The target was archease from Chloroflexota.

Target sequence: MRTQHEPAGFREVEHAADWALEMWAPDVGELLRQAALGLESLSGMTFVPEARPTPLEIRLEASDAEVALVEFLNELLFLRDTQGRWFRPQKVDFTQGVVLAQTVGLPLARVEKEVKAATYHNLRVERTAEGWRATVVLDV

Starting minibinder sequence: PSEDEREARHAELEAAFGRRLIPRAEGFVRAYEEAGDEEMAEFHRAYLERLRERYADVYEEVERRAQ

The two are predicted to dock like this:
């Protein structure tokens, strides 16, 4: 008998010295999208009211889901740091070694917790019967 | 793979990522300096310094594991 639970989501993992984010989804593209939404939530980002979003398509080559996850999150953080915008993913595909993300850039007003990077430290990205699950450790 | 092997692979991936990020950041510094945009050049110089500091430790770890 299968218990019902959300097919995709995220949660913060608070532990001693480390900040971490757990996410799950039916496929890797949605896993990446959930990771980005979780990072936004954990950071406590707020946005300039009534600002117009800026669409951006992000394309990255990644050899596998581990690389895709870490490097996609770091690309979003890079864009945040250099453009002052959070590029919230609307749809993400990962096929044939390519991440393709359709995003909208939202001008940041405030960030409660500044995450400096997503890291490979203690990274877990696992296939499950229902899709994918991952935990990523953040440098704050 | 063993935990040691996983950690070694992850250290290599982190280092490889830094080796791509740092030249990109250097490129932005040069582009803004050439354009005469000192405010953006200074922003990217500070960002580049943060990257160099972060990845110095990563590179040392990879070298340590290779010995």
């Amino acid at each position: 008998m299968r218990t019902q639970h959300e097919p995709a989501g995220f949660r913060e993992v608070e532990h001693a010295a480390d900040w971490a984010l757990e996410m799950w989804a039916p496929d890797v593209g949605e896993l990446l999208r959930q990771a980005a939404l979780g990072l936004e939530s954990l950071s406590g980002m707020t946005f300039v009211p009534e600002a117009r979003p800026t669409p951006l398509e992000i394309r990255l080559e990644a050899s596998d889901a581990e690389v895709a996850l870490v490097e996609f999150l770091n690309e979003l953080l890079f864009l945040r740091d250099t453009q002052g915008r959070w590029f919230r993913p609307q749809k993400v595909d990962f096929t044939q070694g390519v991440v393709l993300a359709q995003t909208v850039g939202l001008p940041l007003a405030r960030v409660e917790k500044e995450v400096k990077a997503a890291t490979y430290h203690n990274l877990r990205v696992e296939r499950t019967a229902e899709g994918w699950r991952a935990t990523v450790v953040l440098d704050v | 793979p063993s935990e040691d092997e996983r950690e070694a692979r992850h250290a290599e991936l982190e280092a490889a990522f830094g080796r791509r990020l740092i030249p990109r950041a250097e490129g932005f510094v040069r582009a803004y300096e050439e354009a005469g945009d000192e405010e953006m050049a200074e922003f990217h110089r500070a960002y580049l310094e943060r990257l160099r500091e972060r990845y110095a430790d990563v590179y040392e770890e990879v070298e340590r594991r290779a010995q």

Nothing was tested at the bench, and all structures and effects on binding were model predictions.

The first step was F17L, in the binder's first helix, where F17 packed on target E71 and N74. The substitution was predicted to reduce affinity, and the starting design remained the baseline. L17 kept target N74 and reached Y120 but left E71, while the binder's second helix lost contacts with target F78 and T82. Leucine may have covered this polar patch less well than the ring.

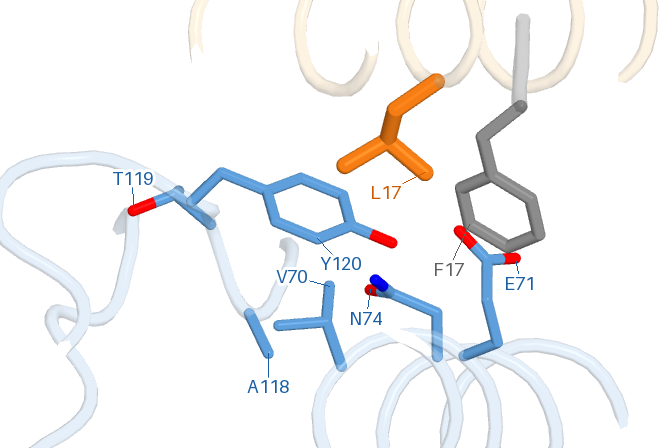
F17L near target E71, N74 and Y120, with the old side chain gray, the new one orange and target residues blue. Only one of the repeated predictions is pictured each time, with dashes for its possible hydrogen bonds; the description keeps to bonds found in a majority of the models.

H10N changed a first-helix histidine that hydrogen-bonded to target E66 and the Y120 backbone and packed on E66, Y120 and L123. In the model, it rendered the binder far less potent at binding. N10 kept only the packing on target Y120, suggesting that asparagine was too small to replace the ring.

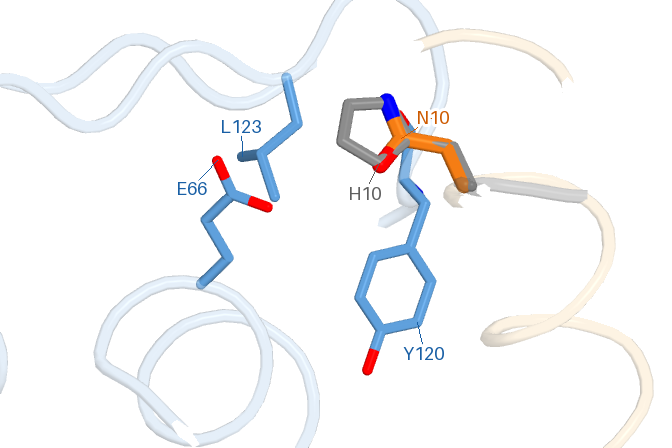
H10N beside target E66, Y120 and L123.

L13I altered the leucine one turn along, which packed on target V67 and Y120. The variant was expected to bind far worse, and the model could not place it reliably. Isoleucine branches close to the backbone, which may have crowded this spot or strained the helix.

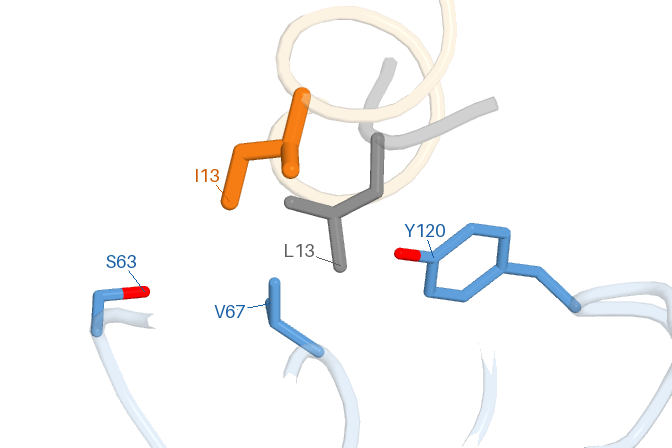
L13I with target S63, V67 and Y120.

The next step combined R9E, H10Y and E14Y. Binder R9 formed salt bridges with target D64 and E66, H10 lay against E66, Y120 and L123, and E14 packed on Y120 and hydrogen-bonded to its backbone. Modeling suggested that the binder lost much of its affinity. No dependable binding mode emerged. A glutamate facing target acids was a plausible cause, but the mutations could not be separated.

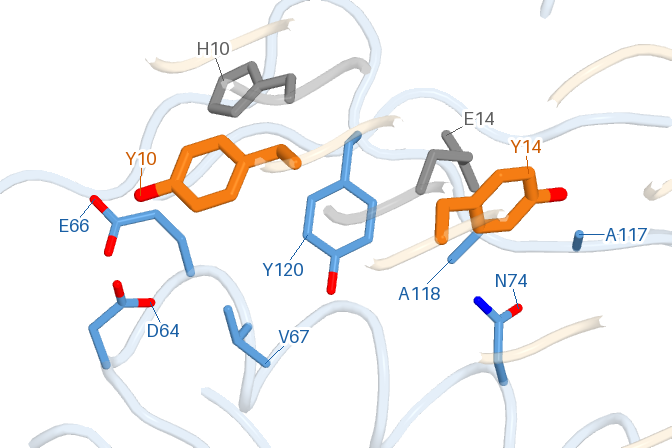
H10Y and E14Y among target D64, E66, V67 and Y120.

E14D shortened the glutamate that lay against target Y120. The predicted grip loosened greatly. The variant's placement was uncertain, leaving no contacts to interpret; aspartate's shorter reach and weaker helix preference were both possible reasons.

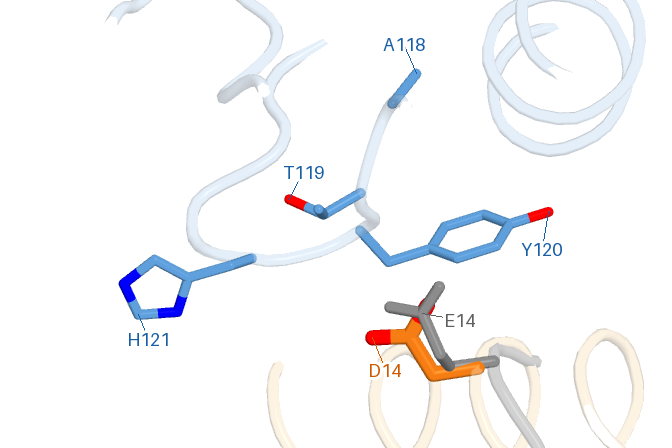
E14D beside target A118, T119, Y120 and H121.

Y59F removed a hydroxyl from a second-helix residue with no stable target contact. The substitution was predicted to enhance affinity, and it entered the baseline. F59 also stayed off the target. Elsewhere, binder R6 gained a hydrogen bond to the target L123 backbone, while binder E14 lost its bond to the Y120 backbone, which therefore seemed dispensable. The benefit was presumably indirect, perhaps through the binder's own packing.

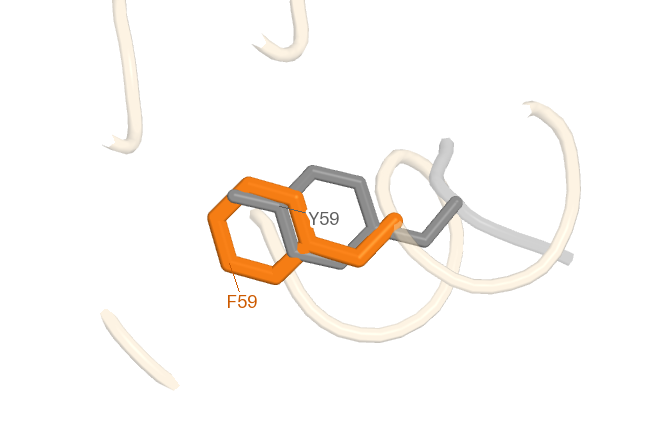
Y59F, with no target residue near enough to be drawn.

R6I, L13M and R20Y followed together, all in the first helix. Binder R6 paired with target E66 and bonded to the L123 backbone, L13 packed on V67 and Y120, and R20 paired with E71. The set was predicted to leave the binder far less potent than the baseline. It yielded no trustworthy complex. Giving up positive charge against an acidic surface may have hurt, although the methionine could also have been responsible.

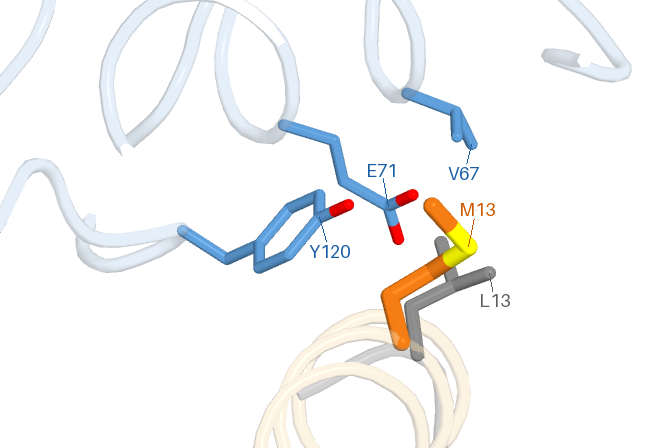
L13M near target V67, E71 and Y120, with the variant laid onto the earlier design's pose.

H10F replaced the histidine, which in this baseline hydrogen-bonded to target E66 and packed on Y120. The variant was predicted to bind better, and it became the baseline. F10 packed on target E66 and Y120, and binder R9 gained a hydrogen bond to target S63. Together with H10N, this suggested that a ring's packing surface mattered more here than hydrogen bonding.

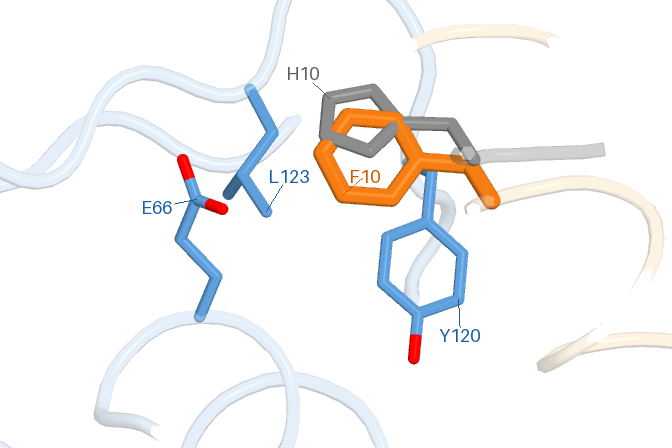
H10F with target E66, Y120 and L123.

L21F, F28D and A46G made up the next step. In the first helix, L21 packed on target F78 and F28 on F78 and T82; A46, in the second, had no lasting target contact. Modeling suggested a large loss of affinity. F21 added target N74, but D28 only grazed F78 and T82, and G46 stayed clear of the target. Putting a charge in place of a packing ring and a glycine inside a helix could each have been costly.

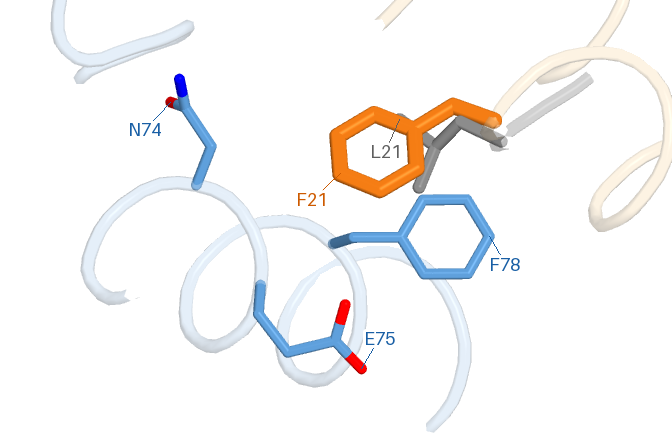
L21F, one of this step's mutations, near target N74, E75 and F78.

L21F was then made alone, again replacing the leucine on target F78. The modeled grip loosened, and the mutation was not kept. F21 packed on target N74 as well as F78, so the contacts did not explain the loss. The drop was smaller than in the previous step, implicating F28D, A46G or both in the extra damage there.

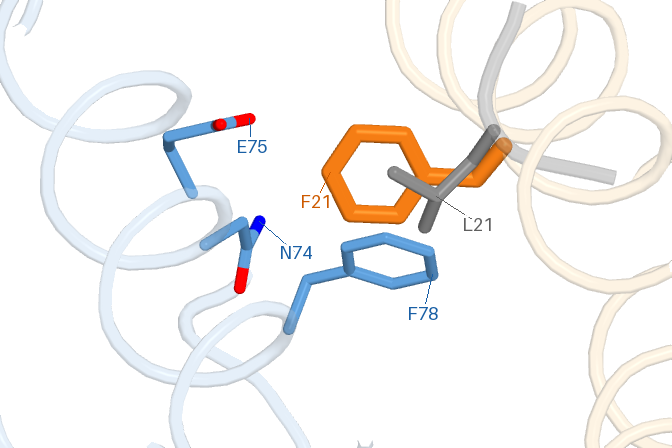
L21F alone beside target N74, E75 and F78.

F10Y, R20K and F43Y came next. Binder F10 packed on target E66 and Y120, R20 paired with E71, and F43 in the second helix brushed D81. The substitutions were predicted to reduce affinity sharply. Yet Y10 hydrogen-bonded to target E66 and packed on E66, Y120 and L123, K20 kept the salt bridge, and Y43 bonded to the D81 backbone. Binder R9 did lose target S63. The new hydroxyls may have cost more to strip of water than their bonds repaid, but no mutation was isolated.

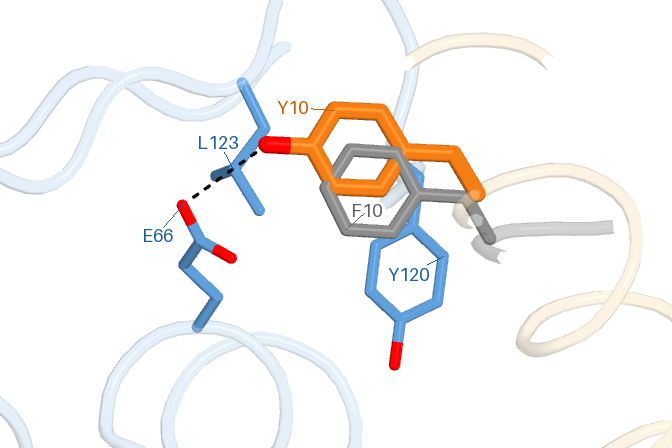
F10Y with target E66, Y120 and L123.

L13A, F17Q and L21F changed successive turns of the first helix. Binder L13 packed on target V67 and Y120, F17 on E71 and N74, and L21 on F78. The combination was predicted to make the binder more potent, and all three mutations joined the baseline. A13 and Q17 kept their predecessors' packing partners, Q17 added a hydrogen bond to target E71, and F21 spread across N74, E75 and F78. Binder R20 also reached target L60 and E75, although binder F28 left F78. Since L21F alone had been unfavorable, its neighbors seemed to matter: glutamine may have suited the polar patch while making room for the ring at 21.

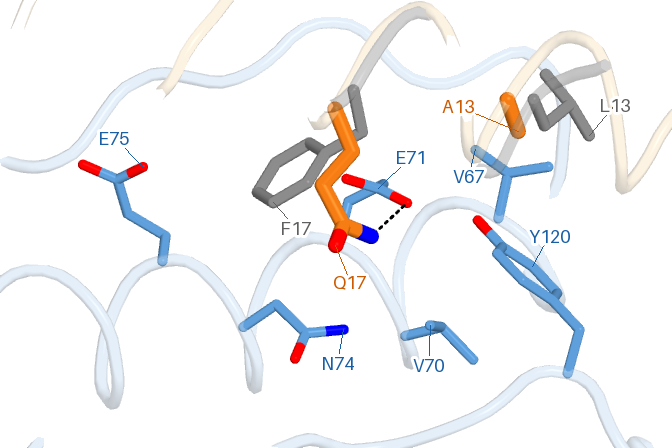
F17Q and L13A near target V67, E71, N74 and Y120.

R20H replaced the arginine that now packed on target L60 and paired with E71 and E75. The variant was expected to bind about equally, and the baseline was unchanged. H20 made no persistent target contact, while binder Q17 gained a bond to the target E71 backbone. The salt bridges apparently added little net strength, perhaps because water competed for them.

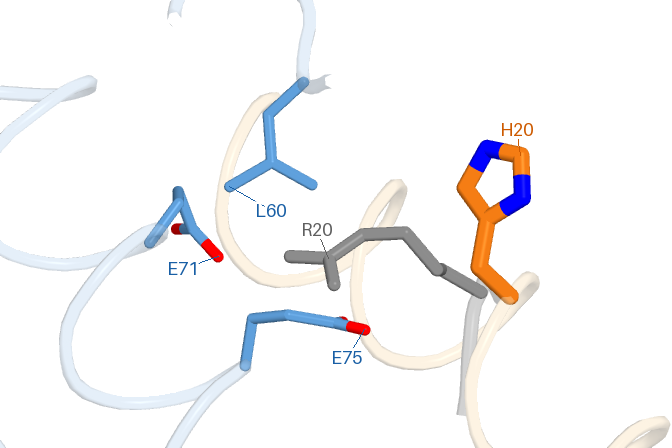
R20H with target L60, E71 and E75.

R6E reversed the charge of a residue that paired with target E66 and bonded to the L123 backbone, but also sat near the like-charged R124. Modeling suggested that the binder retained its affinity; R6 stayed in the baseline. E6 lost those interactions and lay near target E66 instead. With target charges of both signs nearby, one repulsion may simply have replaced another.

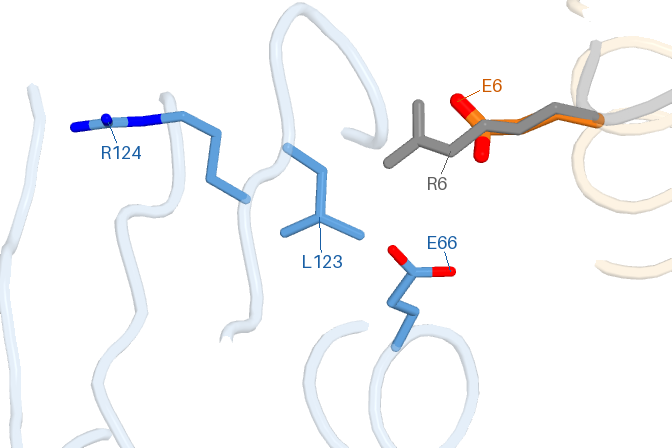
R6E near target E66, L123 and R124.

R24L changed a first-helix arginine that paired with target E75 and packed on F78. The predicted grip neither tightened nor loosened, and the mutation was not adopted. L24 gave up the salt bridge but still packed on target F78, suggesting that nonpolar contact with that ring was enough.

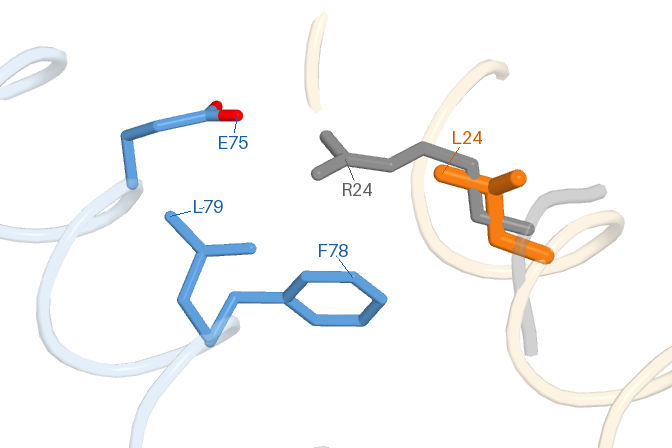
R24L beside target E75, F78 and L79.

R9Y, E14H and F21R were made together. Binder R9 paired with target D64 and E66, E14 now only skimmed Y120, and F21 covered N74, E75 and F78. The substitutions were predicted to reduce affinity greatly. The model found no convincing arrangement on the target. Losing the charge at 9 or the ring at 21 could have explained this, and a cost from E14H could not be excluded.

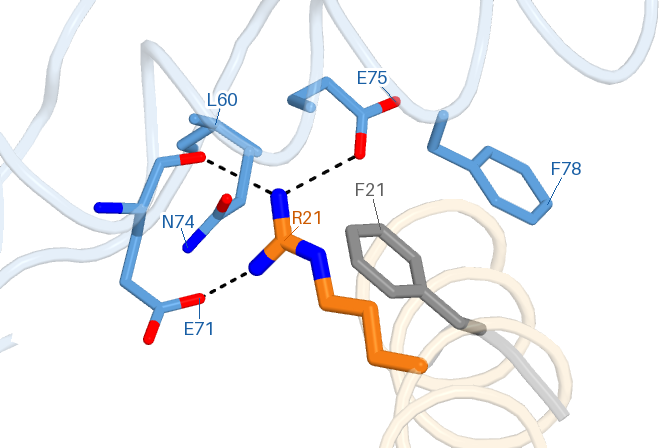
F21R among target L60, E71, N74, E75 and F78.

F10I, A13R and Q17K altered the middle of the first helix. Binder F10 packed on target E66, Y120 and L123, A13 on V67 and Y120, and Q17 on E71 and N74, with a hydrogen bond to E71. In the model, the set rendered the binder far less potent, and its position on the target was unresolved. Removing the ring and pushing long, charged side chains into a close-fitting region may have outweighed any attraction to the target's acids.

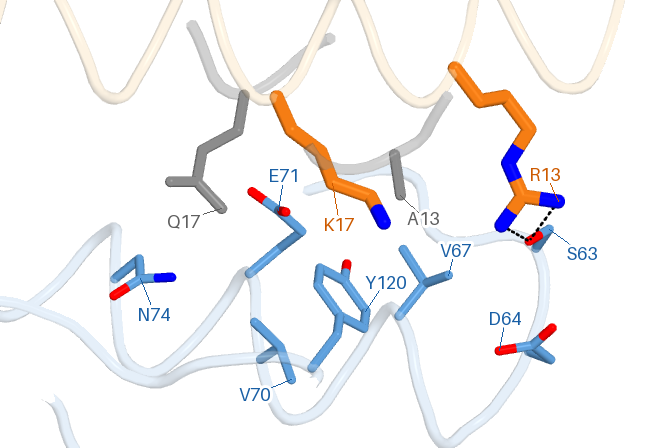
Q17K and A13R near target D64, V67, E71, N74 and Y120.

A13L restored leucine where alanine packed on target V67 and Y120. The variant was predicted to bind about equally, so A13 stayed. L13 touched the same residues; binder F28 regained target F78, while binder R20 lost L60 and E75 and binder F10 lost E66. The earlier three-mutation gain thus seemed not to require alanine, pointing to F17Q, alone or with L21F.

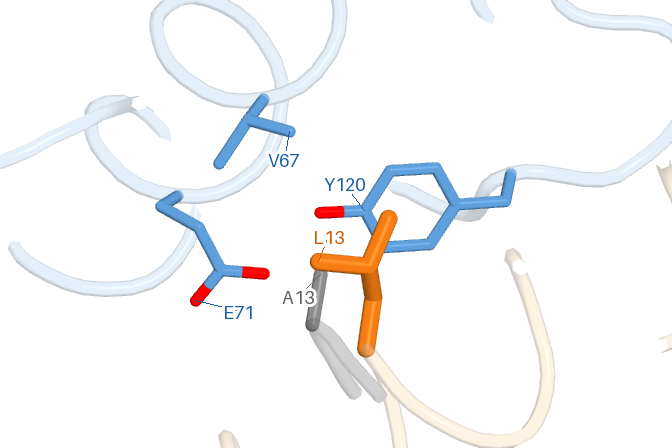
A13L with target V67, E71 and Y120.

F43W enlarged the second-helix ring that lightly touched target D81. Modeling suggested that affinity was retained, and the baseline stood. W43 packed on target D81, but extra aromatic surface against an aspartate apparently brought little.

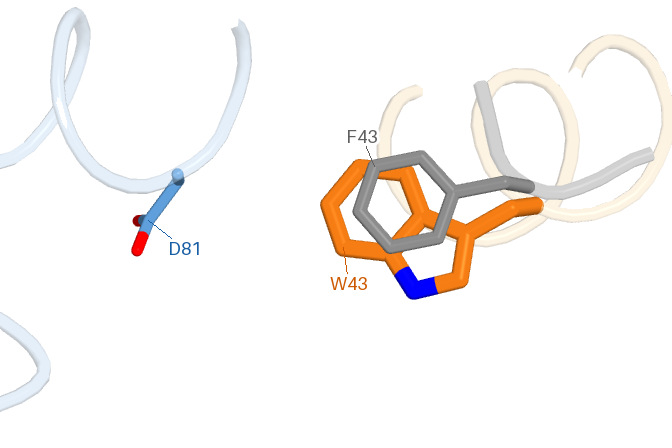
F43W beside target D81.

The best design carried H10F, L13A, F17Q, L21F and Y59F. It was predicted to bind far better than the starting design, with a confidently modeled interface.

Final sequence: PSEDEREARFAEAEAAQGRRFIPRAEGFVRAYEEAGDEEMAEFHRAYLERLRERYADVFEEVERRAQ

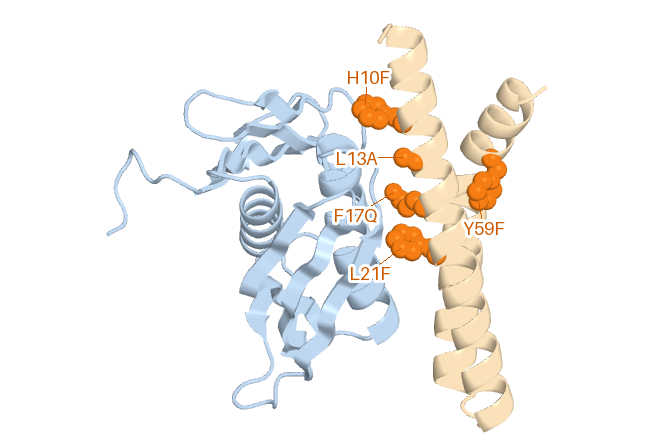
The final complex, with the target pale blue, the binder pale orange and side chains that differ from the start as orange spheres.

Overall, the predictions favored a first helix that laid nonpolar side chains on the target's hydrophobic residues and polar ones on its acids. Binder position 10 did best with phenylalanine against target E66, Y120 and L123. Position 13, on target V67 and Y120, accepted alanine or leucine. Glutamine at 17, bonded to target E71, was favored in combination with phenylalanine at 21 over N74, E75 and F78. Phenylalanine at 59 helped from outside the interface. Binder F28, H44 and Y47 covered the region around target T82, and R9 paired with target D64 and E66; none was tested alone, though every variant replacing R9 or F28 fared badly. The arginines at 6, 20 and 24 each tolerated a replacement, as did F43.

The predictions disfavored asparagine at binder position 10, isoleucine at 13, aspartate at 14, leucine at 17, and phenylalanine at 21 while the original F17 and L13 remained. Additional contacts alone were no guarantee of better predicted binding.